The site on this target, a helix-turn-helix transcriptional regulator from Burkholderiaceae, poses a mixed chemical problem. A largely hydrophobic N-terminal loop with exposed backbone lies beside helices bearing both aliphatic and positively charged side chains. A binder, here an antibody Fv, has to cover the greasy surface while finding partners for the polar groups it buries.

Target: MLFPIIAATLGKRELDVLRLVAAGLTSKEIGKKLKISPRTVSKHRENLMRKLQIHDMAGLLRIANSLR

Starting design: VH: EVQLVESGGGLVQPGGSLRLSCAASGFTFSSFHMSWVRQAPGKGPEWVANILTDGSVTHYVDSVKGRFTISRDNAKNSLYLQMNSLRAEDTAVYYCARIMNYRNPRSYWGQGTLVTVSS VL: DIQMTQSPSSLSASVGDRVTVTCRASEFIAIYLNWYQQKPGKAPKVLIYAASNLQSGVPSRFSGSGSGTDFTLTISSLQPEDFATYYCQQLLYNPATFGQGTKLEIK

In silico complex, binder last:
């Protein structure tokens, strides 16, 4: 189920992290690509999951795929 | 059954302040992100501000930053918009809106409350 | 900010006509687009969410299509109650901008 208003609650960095998680990158790989620490990536992942009100990877992947 | 009822609009002079309220009923208010949307006469709607379920994060359109504050009181099922330093271009009908989520894709807007900023 | 440009700005049509209106985003927004109907004195009502999904309670004569930057709302056979102003809105980026509207009038 798609929720089009949800993306407007995310910051640009959180959208970047969301796309890279959906591409299969680890927090370490995302941190290298975005030039931020893996701990900061994990924080962004936690925040975007909370903002999107999702609790699993399947939900996250559905939303990320809808961004393509 | 879902209701959003706005109040607090009126006529105010430039530079003045107003506080808008939105009373929510018919749903679990604390489970939804909320927003304010405004519509100036003869123009399309303009998204103004949103607030997360717990009030932790707020966003604003640039034209109102520093002047408007969105807030919520989940115990009272209420959403607020404090509007300071009002300008003529803030004249609009202000709508309270429930932001759709993945479990509840239905969109609900209130009936609106008119704010007129005029000398 | 992402600009949403609707076409046409207004049109006249008869009951029973098939009508299409378009919405173009200045940047890629994937499927994050809603369509709204607004009648005078009323709040906008969501018709279509996520580009092509019909909102509950909306008649099946309404449909939406498109992704990316180009989107279309279609009314397959106009009814008297469909004369209104229609808006699109992108919901991918802050601020979640609306188009300027398309006014649909009776001919």
């Amino acid at each position: 189920m798609l929720f089009p208003i949800i993306a407007a609650t995310l910051g640009k960095r959180e959208l970047d992290v969301l796309r890279l998680v959906a591409a299969g990158l680890t927090s370490k790989e995302i941190g290298k690509k975005l030039k931020i620490s893996p701990r900061t990536v994990s924080k962004h992942r936690e925040n975007l999951m909370r903002k999107l009100q999702i609790h699993d990877m399947a939900g996250l992947l559905r939303i990320a795929n809808s961004l393509r | 059954e879902v209701q959003l009822v706005e109040s607090g609009g009126g006529l105010v002079q430039p530079g003045g302040s107003l506080r808008l309220s939105c009373a929510a009923s018919g749903f679990t208010f604390s489970s939804f992100h909320m927003s304010w949307v405004r519509q100036a006469p003869g123009k399309g709607p303009e998204w103004v501000a949103n607030i997360l379920t717990d009030g932790s994060v707020t966003h604003y359109v640039d034209s109102v930053k520093g002047r408007f504050t969105i807030s919520r009181d989940n115990a009272k099922n209420s959403l607020y918009l404090q509007m300071n330093s009002l300008r003529a271009e803030d004249t609009a009908v202000y709508y309270c809106a429930r932001i759709m989520n993945y479990r509840n894709p239905r969109s609900y807007w209130g009936q609106g409350t008119l704010v007129t900023v005029s000398s | 900010d992402i600009q949403m440009t609707q076409s046409p700005s207004s049109l006249s049509a008869s009951v029973g006509d098939r009508v299409t209106v378009t919405c173009r985003a200045s940047e890629f927004i994937a499927i994050y687009l809603n369509w709204y109907q607004q009648k005078p004195g009323k709040a906008p009502k969501v018709l279509i969410y996520a580009a092509s999904n019909l909102q509950s309670g909306v008649p099946s004569r309404f449909s939406g299509s498109g992704s990316g930057t180009d989107f279309t709302l279609t009314i397959s056979s106009l009814q008297p109650e469909d004369f209104a102003t229609y808006y699109c809105q992108q919901l991918l980026y802050n601020p979640a901008t609306f188009g300027q509207g398309t006014k649909l009038e009776i001919k």

Each structure here is a model, and each verdict on binding is a prediction computed from it, never a measurement. H: and L: mark the binder's heavy and light chains, numbered sequentially along each rather than by an antibody scheme; unprefixed residues are the target's. At the start, the heavy chain meets Ile5, Thr9 and the Arg50 to Ile54 stretch, while the light chain reaches the N-terminal loop, Leu15 and the C-terminal end.

Does the variant with isoleucine in place of H:Val57 outperform the starting design?

Prediction: Yes, it does. In CDR-H2, valine only grazes Lys51, whereas isoleucine packs against both Lys51 and Asn47. Its extra carbon probably fills a gap beside lysine's hydrocarbon stem, though contacts also shift elsewhere, including a new salt bridge from L:Glu27 to Lys12. The edit is kept.

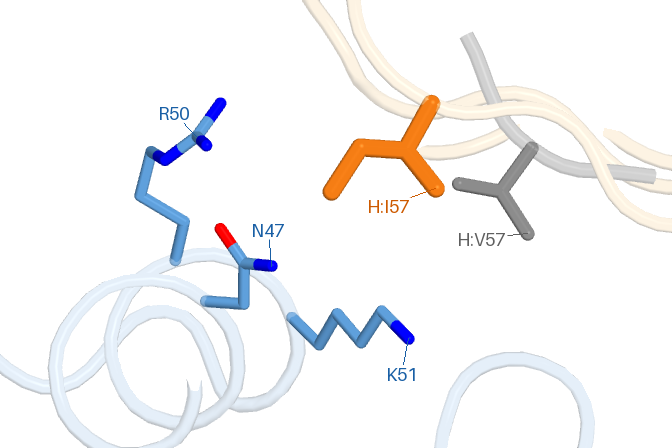
Isoleucine in place of H:Val57 near Asn47, Arg50 and Lys51, with the old side chain gray, the new one orange and target residues blue. In every panel, a dashed line is a polar contact in that particular model; the text goes by what most predictions agree on, which may be fewer bonds.

Consider lysine in place of L:Tyr32. Does it raise, lower or preserve binding?

Prediction: It lowers it sharply. This CDR-L1 tyrosine packs against Pro4, Ile5, Ser66 and Leu67 and hydrogen-bonds to Ser66. Lysine keeps that bond and adds one to the Pro4 backbone, but packs only against Leu67. A thin, charged chain seems a poor substitute for a broad ring here.

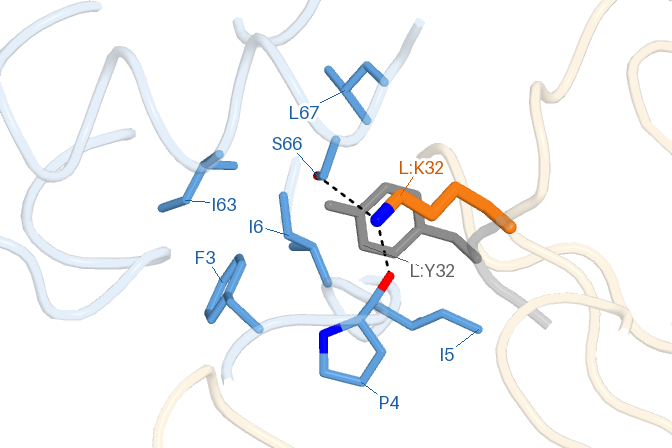
Lysine in place of L:Tyr32, with Pro4, Ile5, Ser66 and Leu67.

What does proline in place of H:Arg103 do to the interaction?

Prediction: It loosens it. The CDR-H3 arginine merely brushes Gln53 and His55, and proline makes no lasting contact. Next door, H:Tyr102 loses its packing on Phe3 and Ile63, which suggests that proline's constrained backbone disturbs the loop.

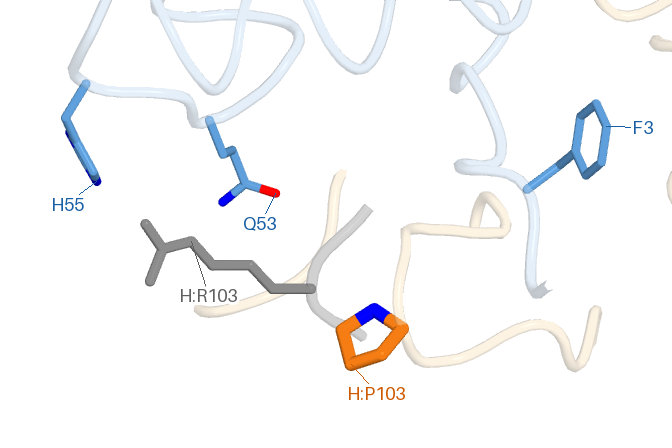
Proline in place of H:Arg103, with Phe3, Gln53 and His55.

Does aspartate in place of L:Tyr32 make the binder stick better?

Prediction: No, binding worsens. Aspartate packs against Ile6 and hydrogen-bonds to its backbone, but gives up tyrosine's contacts with Pro4, Ile5, Ser66 and Leu67. It is probably too short to span loop and helix. The contacts do not make clear why it costs less than lysine.

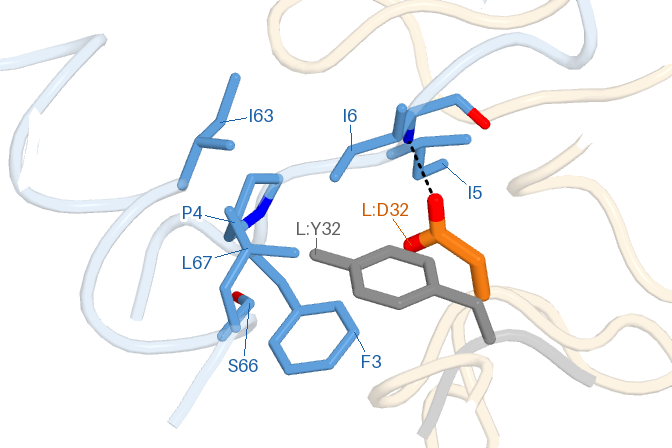
Aspartate in place of L:Tyr32, with Pro4, Ile6, Ser66 and Leu67.

Does the variant with leucine in place of H:Ile57 outperform the best design so far?

Prediction: No, it underperforms. Leucine still packs against Asn47 but lets go of Lys51. The two side chains are isomers, so the position of the branch seems to matter beyond hydrophobic bulk.

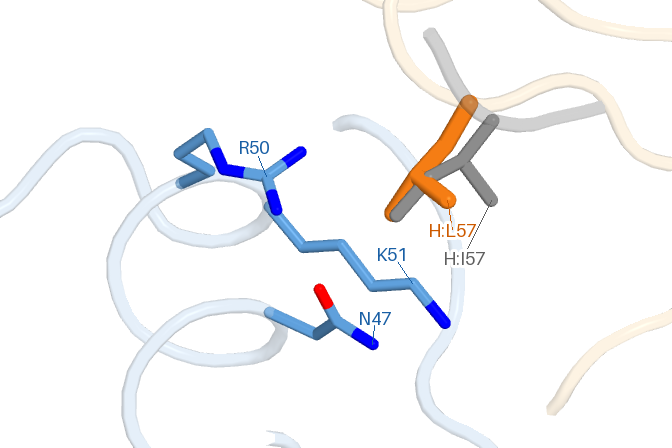
Leucine in place of H:Ile57, with Asn47, Arg50 and Lys51.

With tryptophan in place of H:Ile57, does binding rise, fall or hold?

Prediction: It falls steeply. The indole packs against Thr9 and Lys51 but leaves Asn47, and nearby H:His59 loses its hydrogen bond to Lys51. The ring is likely too large to settle where isoleucine sits.

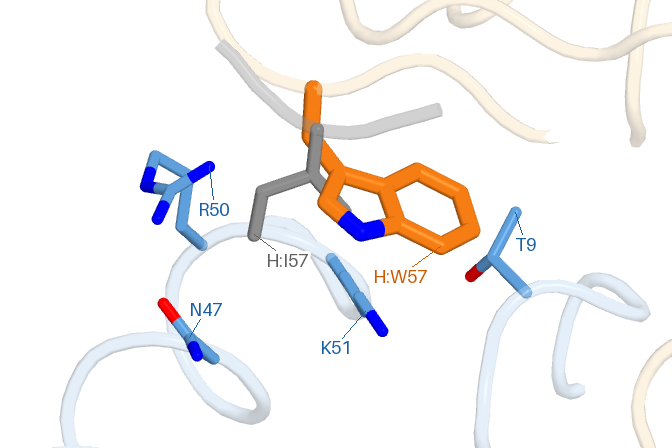
Tryptophan in place of H:Ile57, with Thr9, Asn47 and Lys51.

How does serine in place of H:Asn50 affect the interaction?

Prediction: It weakens it. Both residues make only glancing contact with Ala8 and Thr9 from CDR-H2, so direct contacts do not explain the result. Elsewhere, L:Tyr32 loses its packing on Ile5 and L:Asn94 its bond to the Leu10 backbone, hinting at an indirect effect.

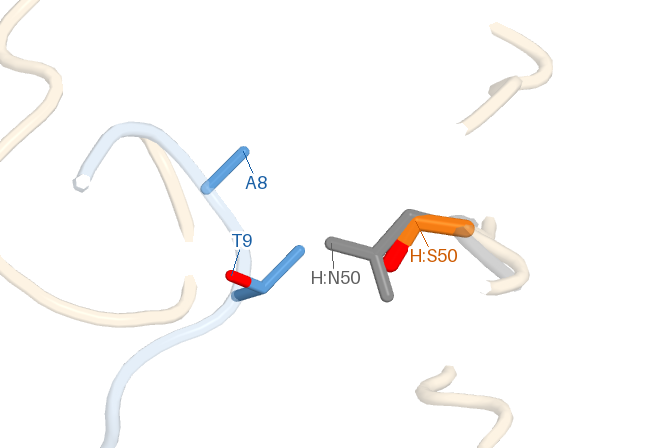
Serine in place of H:Asn50, with Ala8 and Thr9.

Would glutamine in place of H:His59 help the binder hold on?

Prediction: Yes, binding improves. This CDR-H2 position trades histidine's hydrogen bond with Lys51 for one with the Thr9 backbone. A flexible amide suits exposed peptide groups, which may be steadier partners than a mobile lysine tip. L:Tyr93 also regains the packing on Leu15 it had at the start. The edit joins H:Ile57 in the best design so far.

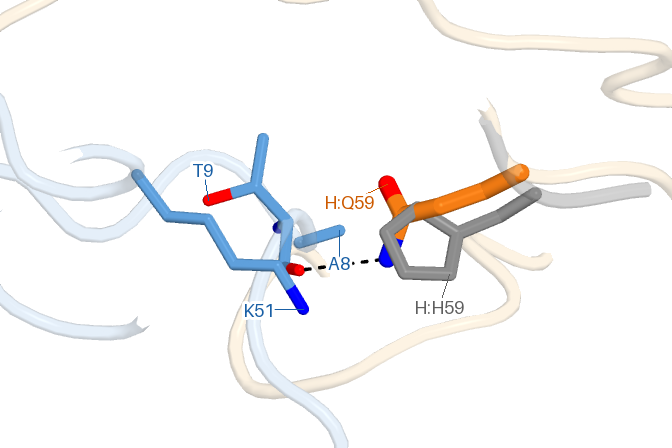
Glutamine in place of H:His59, with Ala8, Thr9 and Lys51.

Does the variant with glutamine in place of L:Asn94 beat the best design so far?

Prediction: No, they perform alike. In CDR-L3, the longer amide exchanges a hydrogen bond to the Ala8 backbone for packing on Thr9, while the main-chain bond with Leu10 survives. The changes may roughly cancel, and asparagine stays.

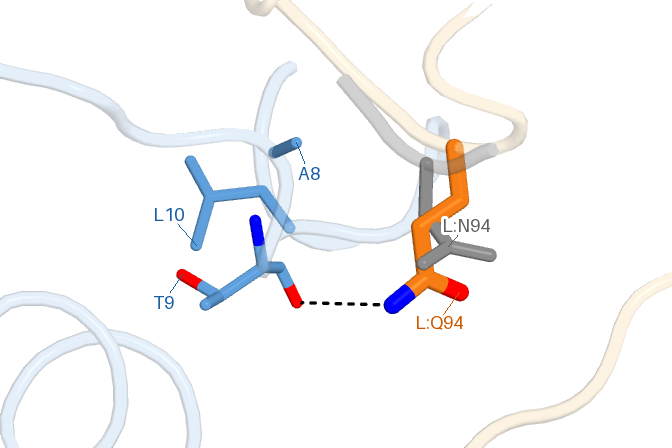
Glutamine in place of L:Asn94, with Ala8, Thr9 and Leu10.

Consider lysine in place of H:Arg103. Is binding raised, lowered or preserved?

Prediction: It is preserved. Neither side chain holds a steady contact with the target here. Unlike proline, lysine retains both the charge and an ordinary backbone, which may be why the loop tolerates it. Arginine remains.

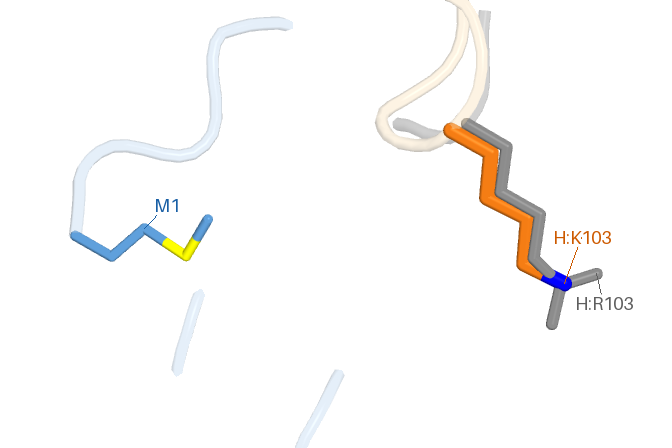
Lysine in place of H:Arg103, with Met1.

What happens to the interaction with phenylalanine in place of L:Tyr32?

Prediction: It loosens greatly. In the best design so far, tyrosine hydrogen-bonds to Ser66 and the Pro4 backbone, and packs against Pro4, Ile5, Ile6, Ser66 and Leu67. Removing just the hydroxyl leaves only the packing on Ser66 and Leu67. The hydroxyl appears to anchor the ring between loop and helix, although lysine shows that hydrogen bonds alone are not enough.

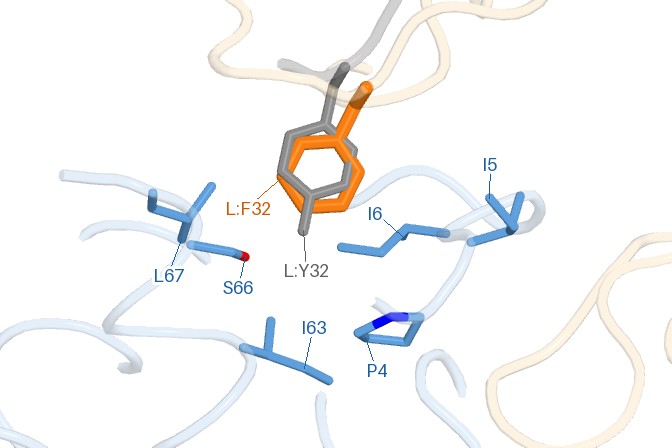
Phenylalanine in place of L:Tyr32, with Pro4, Ile5, Ser66 and Leu67.

Does proline in place of H:Asn50 give the binder a better grip?

Prediction: No, binding gets worse. Proline, like asparagine, scarcely reaches Ala8 and Thr9, but its surroundings rearrange. H:Asp54 gains a salt bridge to Arg50, while H:His33 and H:Ser56 lose their hydrogen bonds to that residue and H:Ile57 leaves Asn47. Together with the serine result, this suggests that asparagine helps position other residues.

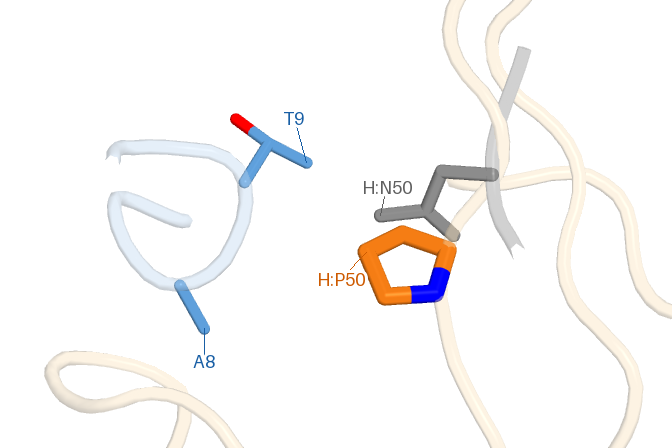
Proline in place of H:Asn50, with Ala8 and Thr9.

Does the variant with proline in place of H:Ile57 outperform the best design so far?

Prediction: No, it falls far behind. Packing on Asn47 and Lys51 disappears, with no stable contact to replace it. H:His33 and H:Ser56 lose their bonds to Arg50, and H:Gln59 its bond to Thr9. Proline probably distorts CDR-H2 as well as removing a well-fitted side chain.

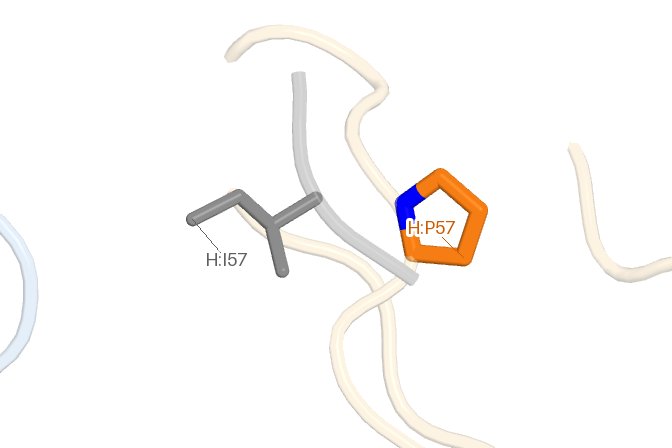
Proline in place of H:Ile57, with the old binder laid onto the new pose and no target residue close enough to draw.

Take phenylalanine in place of H:Leu52. Does binding go up, go down or stay level?

Prediction: It goes far down. The CDR-H2 leucine packs against Arg50 and Lys51. With phenylalanine, the model finds no reliable placement for the binder, so its new contacts cannot be read. Crowding by the larger ring is plausible but uncertain.

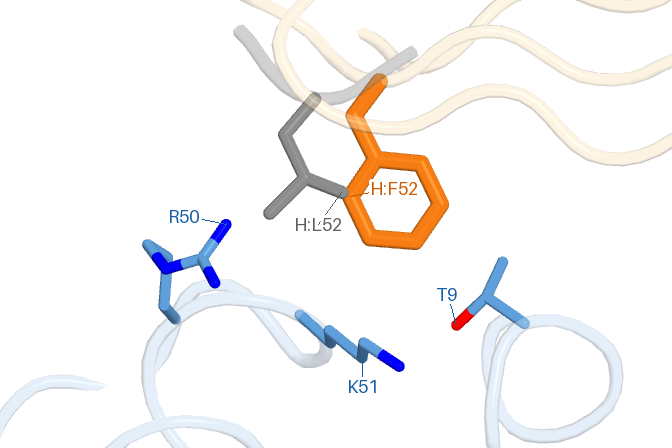
Phenylalanine in place of H:Leu52, with Thr9, Arg50 and Lys51.

What does valine in place of L:Tyr32 do to the interaction?

Prediction: It weakens it severely. Tyrosine's packing and hydrogen bonds across the N-terminal loop and C-terminal helix shrink to a faint touch on Leu67. Valine is hydrophobic, but apparently lacks both the reach and the polar tip this spot calls for.

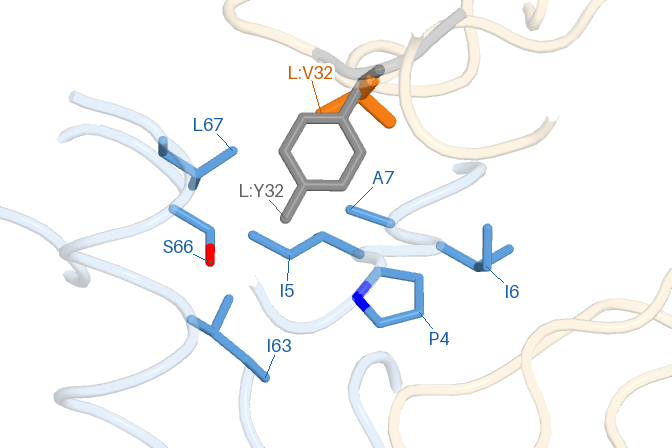
Valine in place of L:Tyr32, with Pro4, Ile6, Ser66 and Leu67.

Does alanine in place of L:Leu91 make the binder stick better?

Prediction: Yes, it improves binding. In CDR-L3, alanine keeps leucine's packing on Ala7 and its main-chain hydrogen bond with Ala8, and adds a main-chain bond with Ala7. L:Asn94 also gains one with Ala8. The smaller side chain probably lets the two backbones draw closer. The edit is kept.

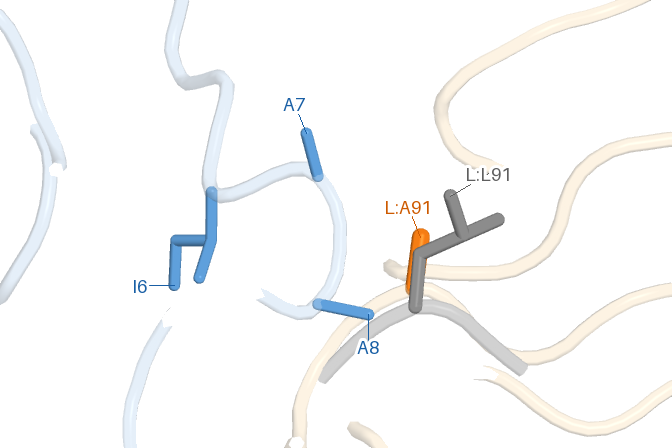
Alanine in place of L:Leu91, with Ile6, Ala7 and Ala8.

The best design overall carries H:Ile57, H:Gln59 and L:Ala91. It is predicted to bind far better than the starting design, and its interface is modelled with confidence.

Final design: VH: EVQLVESGGGLVQPGGSLRLSCAASGFTFSSFHMSWVRQAPGKGPEWVANILTDGSITQYVDSVKGRFTISRDNAKNSLYLQMNSLRAEDTAVYYCARIMNYRNPRSYWGQGTLVTVSS VL: DIQMTQSPSSLSASVGDRVTVTCRASEFIAIYLNWYQQKPGKAPKVLIYAASNLQSGVPSRFSGSGSGTDFTLTISSLQPEDFATYYCQQALYNPATFGQGTKLEIK

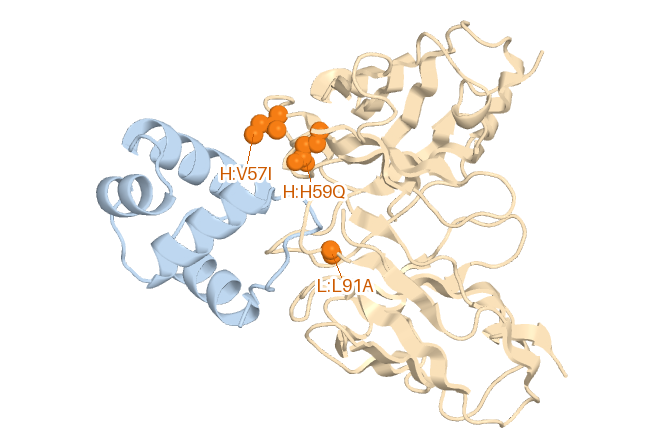
The whole final complex, with the target pale blue, the binder pale orange and the side chains that differ from the start as orange spheres.

So what does this target want from a binder? The predictions favor close pairing with the exposed backbone from Ala7 to Leu10, through a small residue at L:91, glutamine at H:59, and asparagine or glutamine at L:94. They favor tyrosine at L:32, whose ring and hydroxyl together bridge the Pro4 to Ile6 stretch with Ser66 and Leu67. Around Asn47, Arg50 and Lys51, they favor fitted aliphatic side chains: isoleucine at H:57 and leucine at H:52.

H:His33 and H:Asn101 meet Gln53, H:Met100, H:Tyr102 and H:Pro105 cover the hydrophobic N-terminus, and L:Glu27 pairs with Lys12, though no variant tests these positions directly. The predictions argue against lysine, aspartate, phenylalanine or valine at L:32, aromatic bulk at H:52 or H:57, leucine at H:57, serine at H:50, and proline at H:50, H:57 or H:103. Even residues that hardly meet the target deserve care: the models favor keeping asparagine at H:50 and accept either arginine or lysine at H:103.